# Editing a nanobody against an archaeal OB domain-containing protein

The target is an OB domain-containing protein from Archaea.

Target sequence: MKAKDLRAESKVDSIELTVTSKGEVREFSSRSGAVGKVCDCKVKDADGDELQVTLWNEEIERVQANDRIRISNGWVREWRGNLQVSAGRYGRLEVLK

Starting nanobody (the binder), numbered sequentially like the target: QVQLVESGGGLVQTGGSLRLSCAASGRIDDRYTVGWFRQAPGKEREFVSSIDLGLDIMFYANSVKGRFTISRDNAKNTVYLQMNSLKAEDTAVYYCAAVKYAGARFYKVSVYDYWGQGTQVTVSS

Computed backbone of the complex, before any changes:
């Protein structure tokens, strides 16, 4: 799939993206008191269309600027016209070589 | 369309506690992040705390960690900020704000679409 095929509040089976930059890492707390991390990054698809990916916990350390990644079974959100994709609870993020 | 109304502000002594409420009109659901910001005289509005309603995860500014707790009621229409061990530097107008899908941008004033009118918290020695 490509960015143009994505719809807000829907699932994405598989999308390949190139990371252009990582934002700041922020800490969160869960209800159980566990601590985690979150980071938004800017990405582009093969057509050069821009979107954002949200990275969670260990994903943050695995992903660097200029990496190619694949998100499978991900979820699409939209904020002010900008698409945001994450692997979420049920998806997978892979760094491609 | 979301309207937010804060309540629970007031005058309290150092070391005291207050609980702020943010009541939403209209439905806020698991797509929303609800945050608390504050603005002291002569300063810019700054992030205090937020909760991602879908993921049930909470964020805190370093200056309030361990003293403030954000929570919500089961009906999802009210978000609370429990403020303990209050200090003079906590004196400010506290604002409730909401947006769909804040992501990691939860700390930025510019990200939030809906704002309440604010409630004054004054901490005196």
């Amino acid at each position: 799939m490509k960015a143009k095929d994505l719809r807000a509040e829907s699932k994405v089976d598989s999308i390949e993206l190139t990371v252009t930059s990582k934002g700041e890492v922020r800490e969160f707390s869960s209800r159980s008191g566990a601590v985690g991390k979150v980071c938004d990054c800017k990405v582009k698809d093969a057509d050069g269309d821009e979107l954002q990916v949200t990275l969670w916990n260990e994903e943050i350390e695995r992903v660097q600027a200029n990496d190619r990644i694949r998100i499978s079974n991900g979820w699409v959100r939209e904020w002010r016209g900008n698409l945001q994709v994450s692997a979420g609870r049920y998806g997978r993020l892979e760094v491609l070589k | 369309q979301v309207q937010l109304v804060e309540s629970g502000g007031g005058l309290v002594q150092t070391g005291g506690s207050l609980r702020l409420s943010c009541a939403a009109s209209g439905r806020i659901d698991d797509r929303y992040t609800v945050g608390w910001f504050r603005q002291a005289p002569g300063k810019e509005r700054e992030f205090v705390s937020s909760i991602d309603l879908g993921l049930d995860i909470m964020f805190y500014a370093n200056s309030v960690k361990g003293r403030f707790t954000i929570s919500r009621d089961n009906a999802k229409n009210t978000v609370y900020l429990q403020m303990n061990s209050l200090k003079a530097e906590d004196t400010a107008v506290y604002y409730c704000a909401a947006v769909k899908y804040a992501g990691a941008r939860f700390y930025k004033v510019s990200v939030y679409d809906y704002w309440g009118q604010g409630t004054q918290v004054t901490v005196s020695s």

Every structure and binding outcome here is a prediction from computer modelling, not a measurement.

## CDR3 near the target's R26, W79 and R80

The binder's F106, in the CDR3 loop, packs against the target's R26. Is F106N expected to increase affinity?

Prediction: Yes, an increase is expected. N106 hydrogen-bonds to R26, which also gains contacts with the binder's F59 and A104 backbone while losing its hydrogen bond to Y107. A small polar side chain may let these neighbours settle around the arginine. The edit is carried forward.

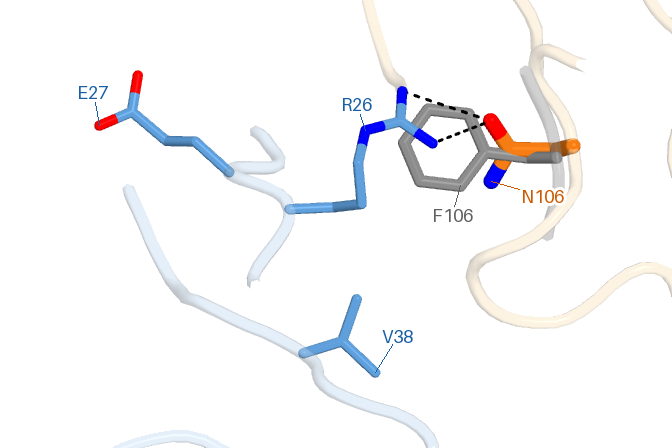
F106N beside the target's R26, E27 and V38, with the old side chain in gray, the new one in orange and target residues in blue. Only one of the repeated predictions is pictured each time, with dashes for its possible hydrogen bonds; only those that persist from model to model count as bonds in the text.

The binder's D113 forms a salt bridge with the target's R80. Is D113E a gain, a loss or neutral for binding?

Prediction: A loss. Glutamate keeps the charge but hardly reaches R80, so its extra carbon probably moves the acid out of position. D113 stays.

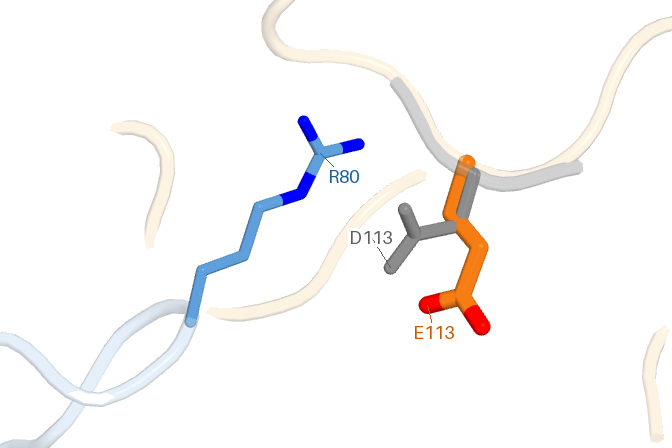
D113E beside the target's R80.

The binder's K100 only grazes the target's W79. Does K100R strengthen or weaken the complex?

Prediction: It does neither. Arginine just brushes the target's E9 and W79, apparently too distant to matter, and a contact gained between the binder's A104 and the target's C39 brings no clear benefit. The edit is not kept.

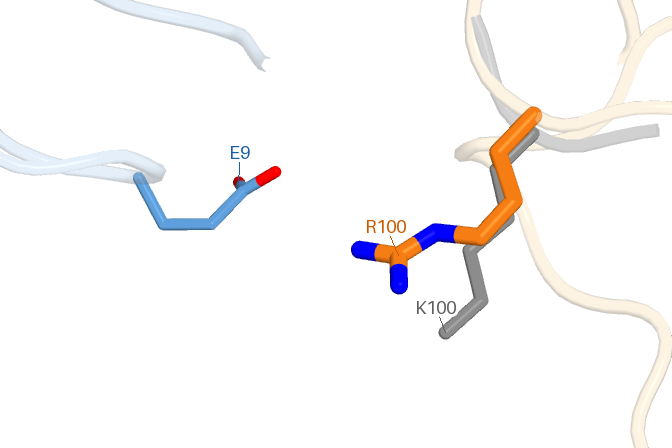
K100R near the target's E9.

The binder's S110 hydrogen-bonds through its backbone to the target's R80. Is binding lost with S110D?

Prediction: No, it is preserved. Aspartate keeps the backbone bond but adds no salt bridge. The binder's R105 loses its salt bridge with the target's D40 at no evident cost. S110 stays.

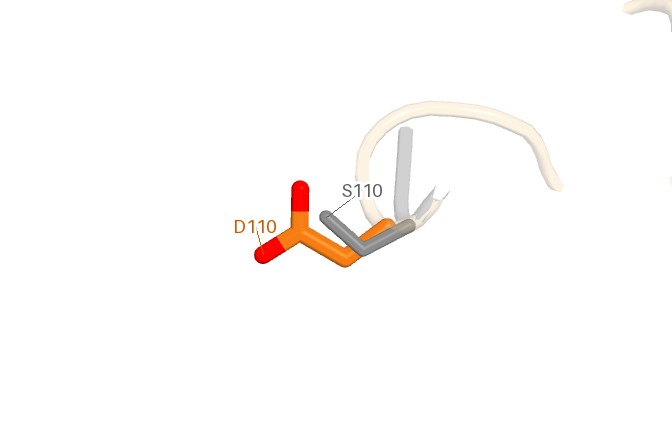
S110D, with no target residue close enough to be drawn.

## CDR2 at the target's W56 and CDR3 around its E9

In the best design so far, L55 in CDR2 packs on the target's W56. The binder's Y101 hydrogen-bonds to E9 and rests against E9 and R77, while its Y107 hydrogen-bonds to E24 and lies on R26. Do L55F, Y101F and Y107I together favour or disfavour binding?

Prediction: They disfavour it. F55 still meets W56, F101 lies against R77 and Q84, and I107 stays on R26. Both tyrosine hydrogen bonds vanish, as do those from the binder's A104 and N106 to R26. The lost polar contacts may explain the decline, though no single edit can be blamed. None is kept.

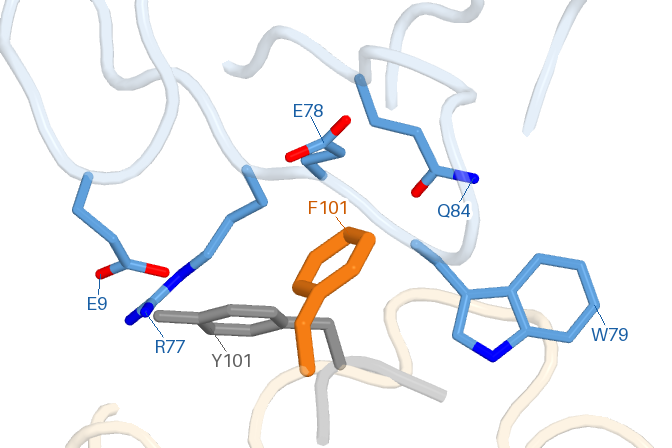
Y101F among the target's E9, R77, E78, W79 and Q84.

The binder's L55 thus still lies against the target's W56. Is binding tighter or looser after L55M alone?

Prediction: Neither, really. Methionine covers the same tryptophan, suggesting that either flexible hydrophobic side chain will do. L55 stays.

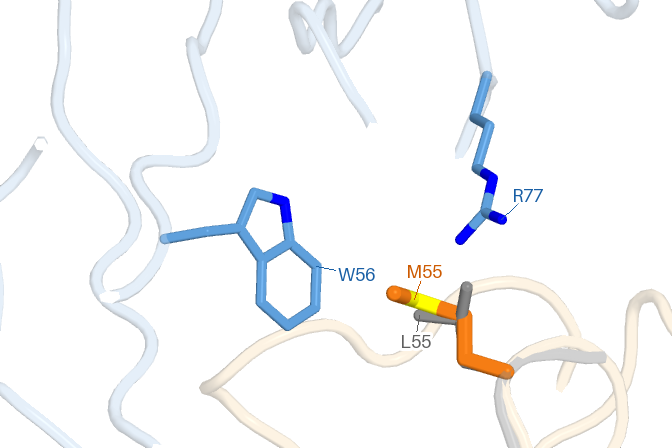
L55M beside the target's W56 and R77.

The binder's Y101 contacts the target's E9 and R77. Its A104 packs on V38 and D40, with backbone hydrogen bonds to R26 and D40. Are Y101G and A104V together expected to increase affinity?

Prediction: Yes, an increase is expected. V104 packs across R26, V38, C39 and D40, keeping the backbone bond to R26, and the G101 backbone bonds to the target's Q84. The binder's R31 now meets the target's E9, and its D52 forms a salt bridge with R77, although its R105 loses a hydrogen bond to Q52.

Valine probably fills its site better, while removing the tyrosine may let other loops approach. The two effects cannot be separated, and both edits are carried forward.

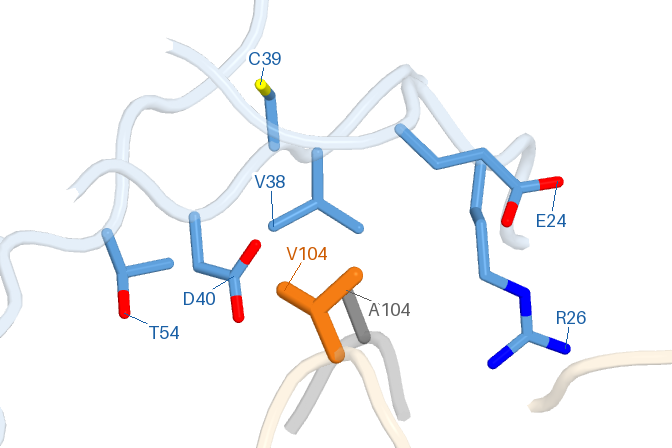
A104V among the target's E24, R26, V38, C39, D40 and T54.

In this reshaped loop, the binder's K100 skims the target's E78 and W79. Is K100R now a gain, a loss or neutral?

Prediction: Neutral. Arginine makes the same faint contacts, so lysine stays.

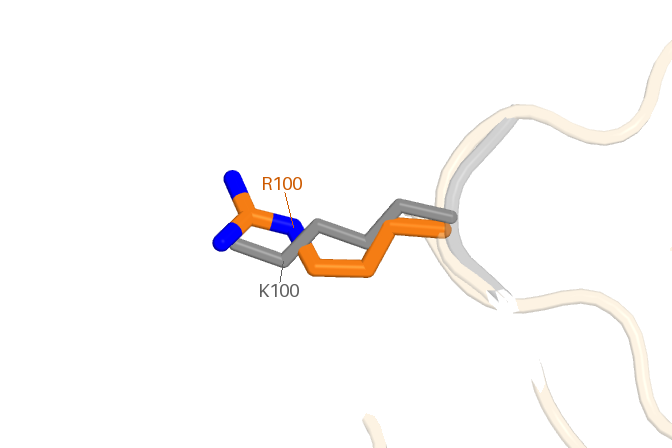
K100R, with no target residue near enough to show.

The binder's G101 offers a backbone hydrogen bond to the target's Q84. Does G101L strengthen or weaken the complex?

Prediction: It weakens it. Leucine loses that bond and only brushes E9, R77, E78 and W79. The binder's R31 leaves E9, and its V111 loses a backbone bond to W79. Glycine stays, and its small size or flexibility probably suits this arrangement of the loop.

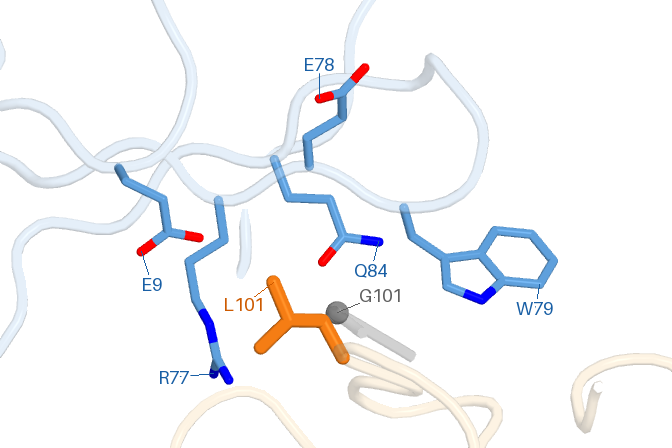
G101L among the target's E9, R77, E78, W79 and Q84.

## The target's R26–S30 strand and the surface around W79

The binder's M58 pairs backbone to backbone with the target's S29 and packs on S30, while its R105 has only glancing contact with D40, Q52 and W79. Is binding lost with M58W and R105P?

Prediction: Yes, binding declines sharply. W58 keeps the pairing and spreads over the target's S29, S30 and R31, and P105 hardly touches anything. The binder's D56 stops packing on that arginine, and its G101 and V111 lose backbone bonds to Q84 and W79. Tryptophan may crowd the strand edge, or proline may distort CDR3. Neither is kept.

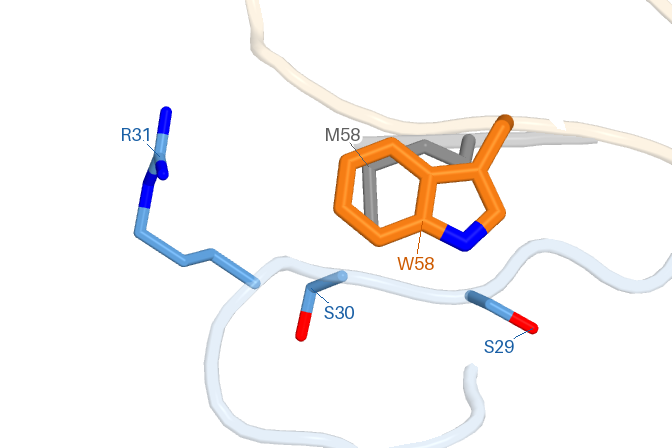
M58W along the target's S29, S30 and R31.

The binder's D56 forms a salt bridge with the target's R31, its F59 packs on R26, E27, F28 and V38, and its Y107 contacts E24 and R26. Do D56P, F59L and Y107I favour or disfavour binding?

Prediction: They strongly disfavour it. The model cannot place this binder reliably, so new contacts are unknown. Removing a charge and two aromatic rings may strip away too much at once. The edits are dropped.

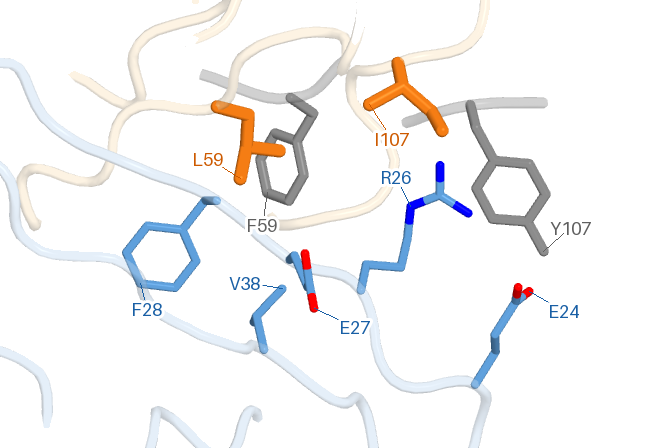
F59L and Y107I with the target's E24, R26, E27, F28 and V38.

The binder's K100 and R105 sit at the fringe of the interface, both grazing the target's W79, and its N106 hydrogen-bonds to R26. Is binding tighter or looser after K100R, R105T and N106F?

Prediction: Tighter. R100 remains peripheral and T105 just reaches the target's E24. The restored F106 packs on W79, whereas in the starting design it lay on R26. The binder's V104 adds contact with E24, its L55 reaches R77, and A102 takes over the backbone bond to Q84 from G101.

The altered loop seems to give phenylalanine an aromatic partner, which could explain its return after being profitably removed. All three edits are carried forward.

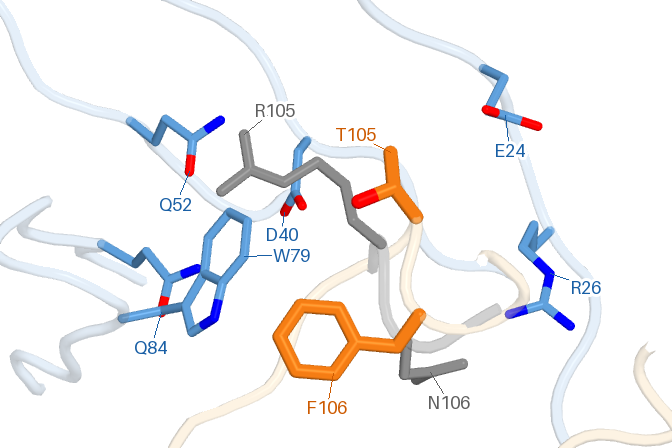
R105T and N106F with the target's E24, R26, D40, Q52, W79 and Q84.

The binder's D52 and D113 form salt bridges with the target's R77 and R80, respectively, and its I57 nestles against F28 and W56. Are D52A, I57Y and D113W expected to increase affinity?

Prediction: No; a large decrease is expected. No dependable bound arrangement emerges. Two arginines lose their acidic partners, and tyrosine may be too bulky for the isoleucine's place, but the shares of blame are unknown. The edits are dropped.

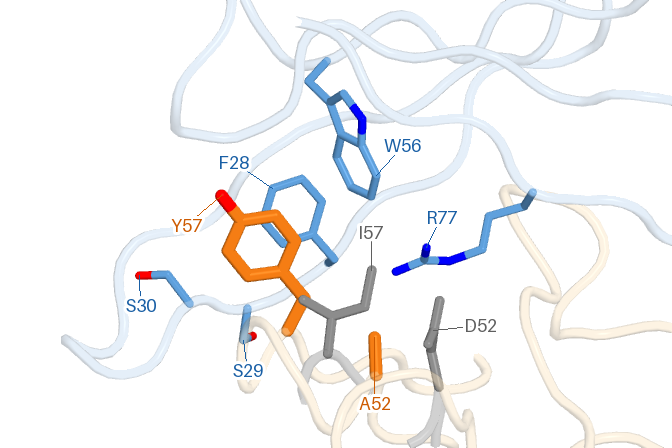
I57Y and D52A with the target's F28, S29, S30, W56 and R77.

The binder's F59 spans the target's R26, E27, F28 and V38, and its F106 rests on W79. Is the pair F59L and F106E a gain, a loss or neutral?

Prediction: A large loss. L59 retains only F28. E106 still touches W79 but brings a negative charge near the target's D40, and the binder's V104 loses its hold on E24 and R26. Reduced packing and repulsion probably outweigh new contacts such as a hydrogen bond from the binder's T105 to D40. Both phenylalanines stay.

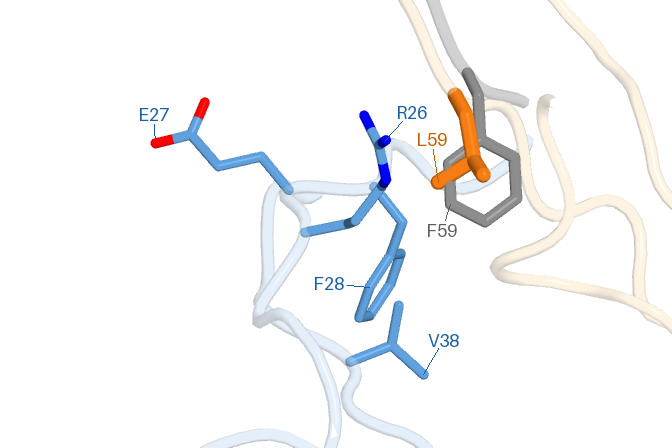
F59L beside the target's R26, E27, F28 and V38.

The binder's A102 makes a backbone hydrogen bond to the target's Q84, near where its F106 meets W79. Do A102L and F106L strengthen or weaken the complex?

Prediction: They weaken it greatly. L102 keeps the bond and adds packing on the target's W56, L106 still meets W79, and the binder's V104 loses E24. These modest changes do not explain so large a drop. Neither edit is kept.

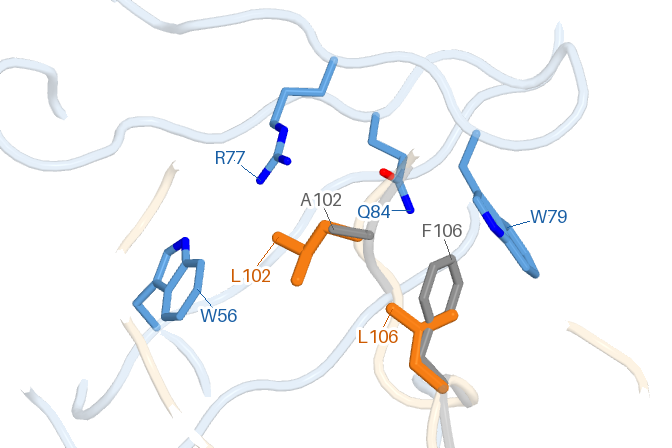
A102L and F106L with the target's W56, R77, W79 and Q84.

The binder's R100 lightly touches the target's E78 and W79. Is binding lost with R100K?

Prediction: No, it is preserved. Lysine is just as peripheral, and R100 stays. This suggests that the earlier three-edit gain came from R105T, N106F or both.

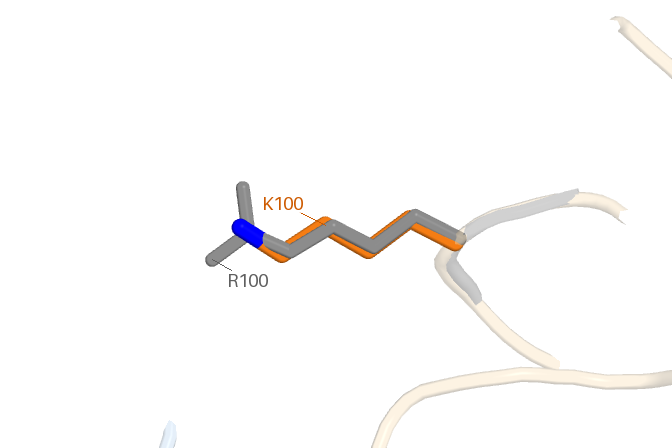
R100K, with no target residue within drawing range.

## The interface as a whole

The best design overall carries K100R, Y101G, A104V and R105T, with F106 as it began. Its interface is modelled with confidence, and it is predicted to bind far better than the starting nanobody.

Its sequence: QVQLVESGGGLVQTGGSLRLSCAASGRIDDRYTVGWFRQAPGKEREFVSSIDLGLDIMFYANSVKGRFTISRDNAKNTVYLQMNSLKAEDTAVYYCAAVRGAGVTFYKVSVYDYWGQGTQVTVSS

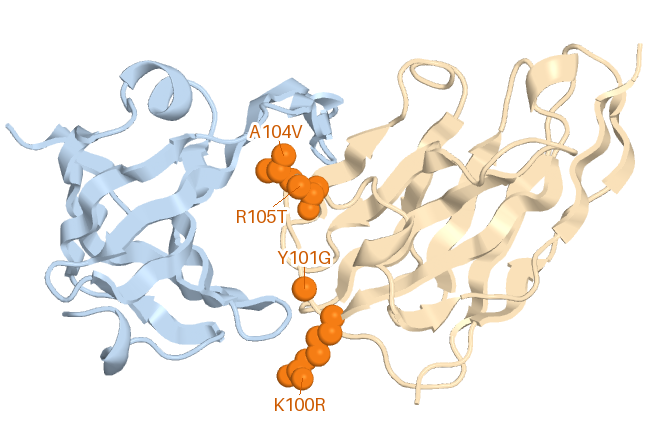
The final complex, with the target in pale blue, the binder in pale orange and side chains that differ from the start as orange spheres.

The predictions favour a binder that covers the target's exposed strands with well-fitted hydrophobic side chains: leucine or methionine at 55 on W56, I57 against F28 and W56, F59 across R26 to F28 and V38, and V104 over R26 and V38 to D40. In CDR3 they favour glycine at 101 and, in the final loop with T105, phenylalanine at 106 on W79. Backbone hydrogen bonds from the binder's M58, A102 and V104 hold the target's S29, Q84, R26 and D40, and Y107 supplies a hydroxyl for E24.

Around this core, the models pair the binder's D52, D56 and D113 with the target's R77, R31 and R80. Only D113 is tested alone, and there even glutamate is disfavoured. The swaps tried at binder positions 100 and 110 make little difference.

The predictions argue against leucine at 101. Less certainly, because these edits come in groups, they also argue against shrinking F59, losing the Y107 hydroxyl, adding bulk at 57, 58 or 102, placing proline at 56 or 105, and bringing an acid near the target's D40.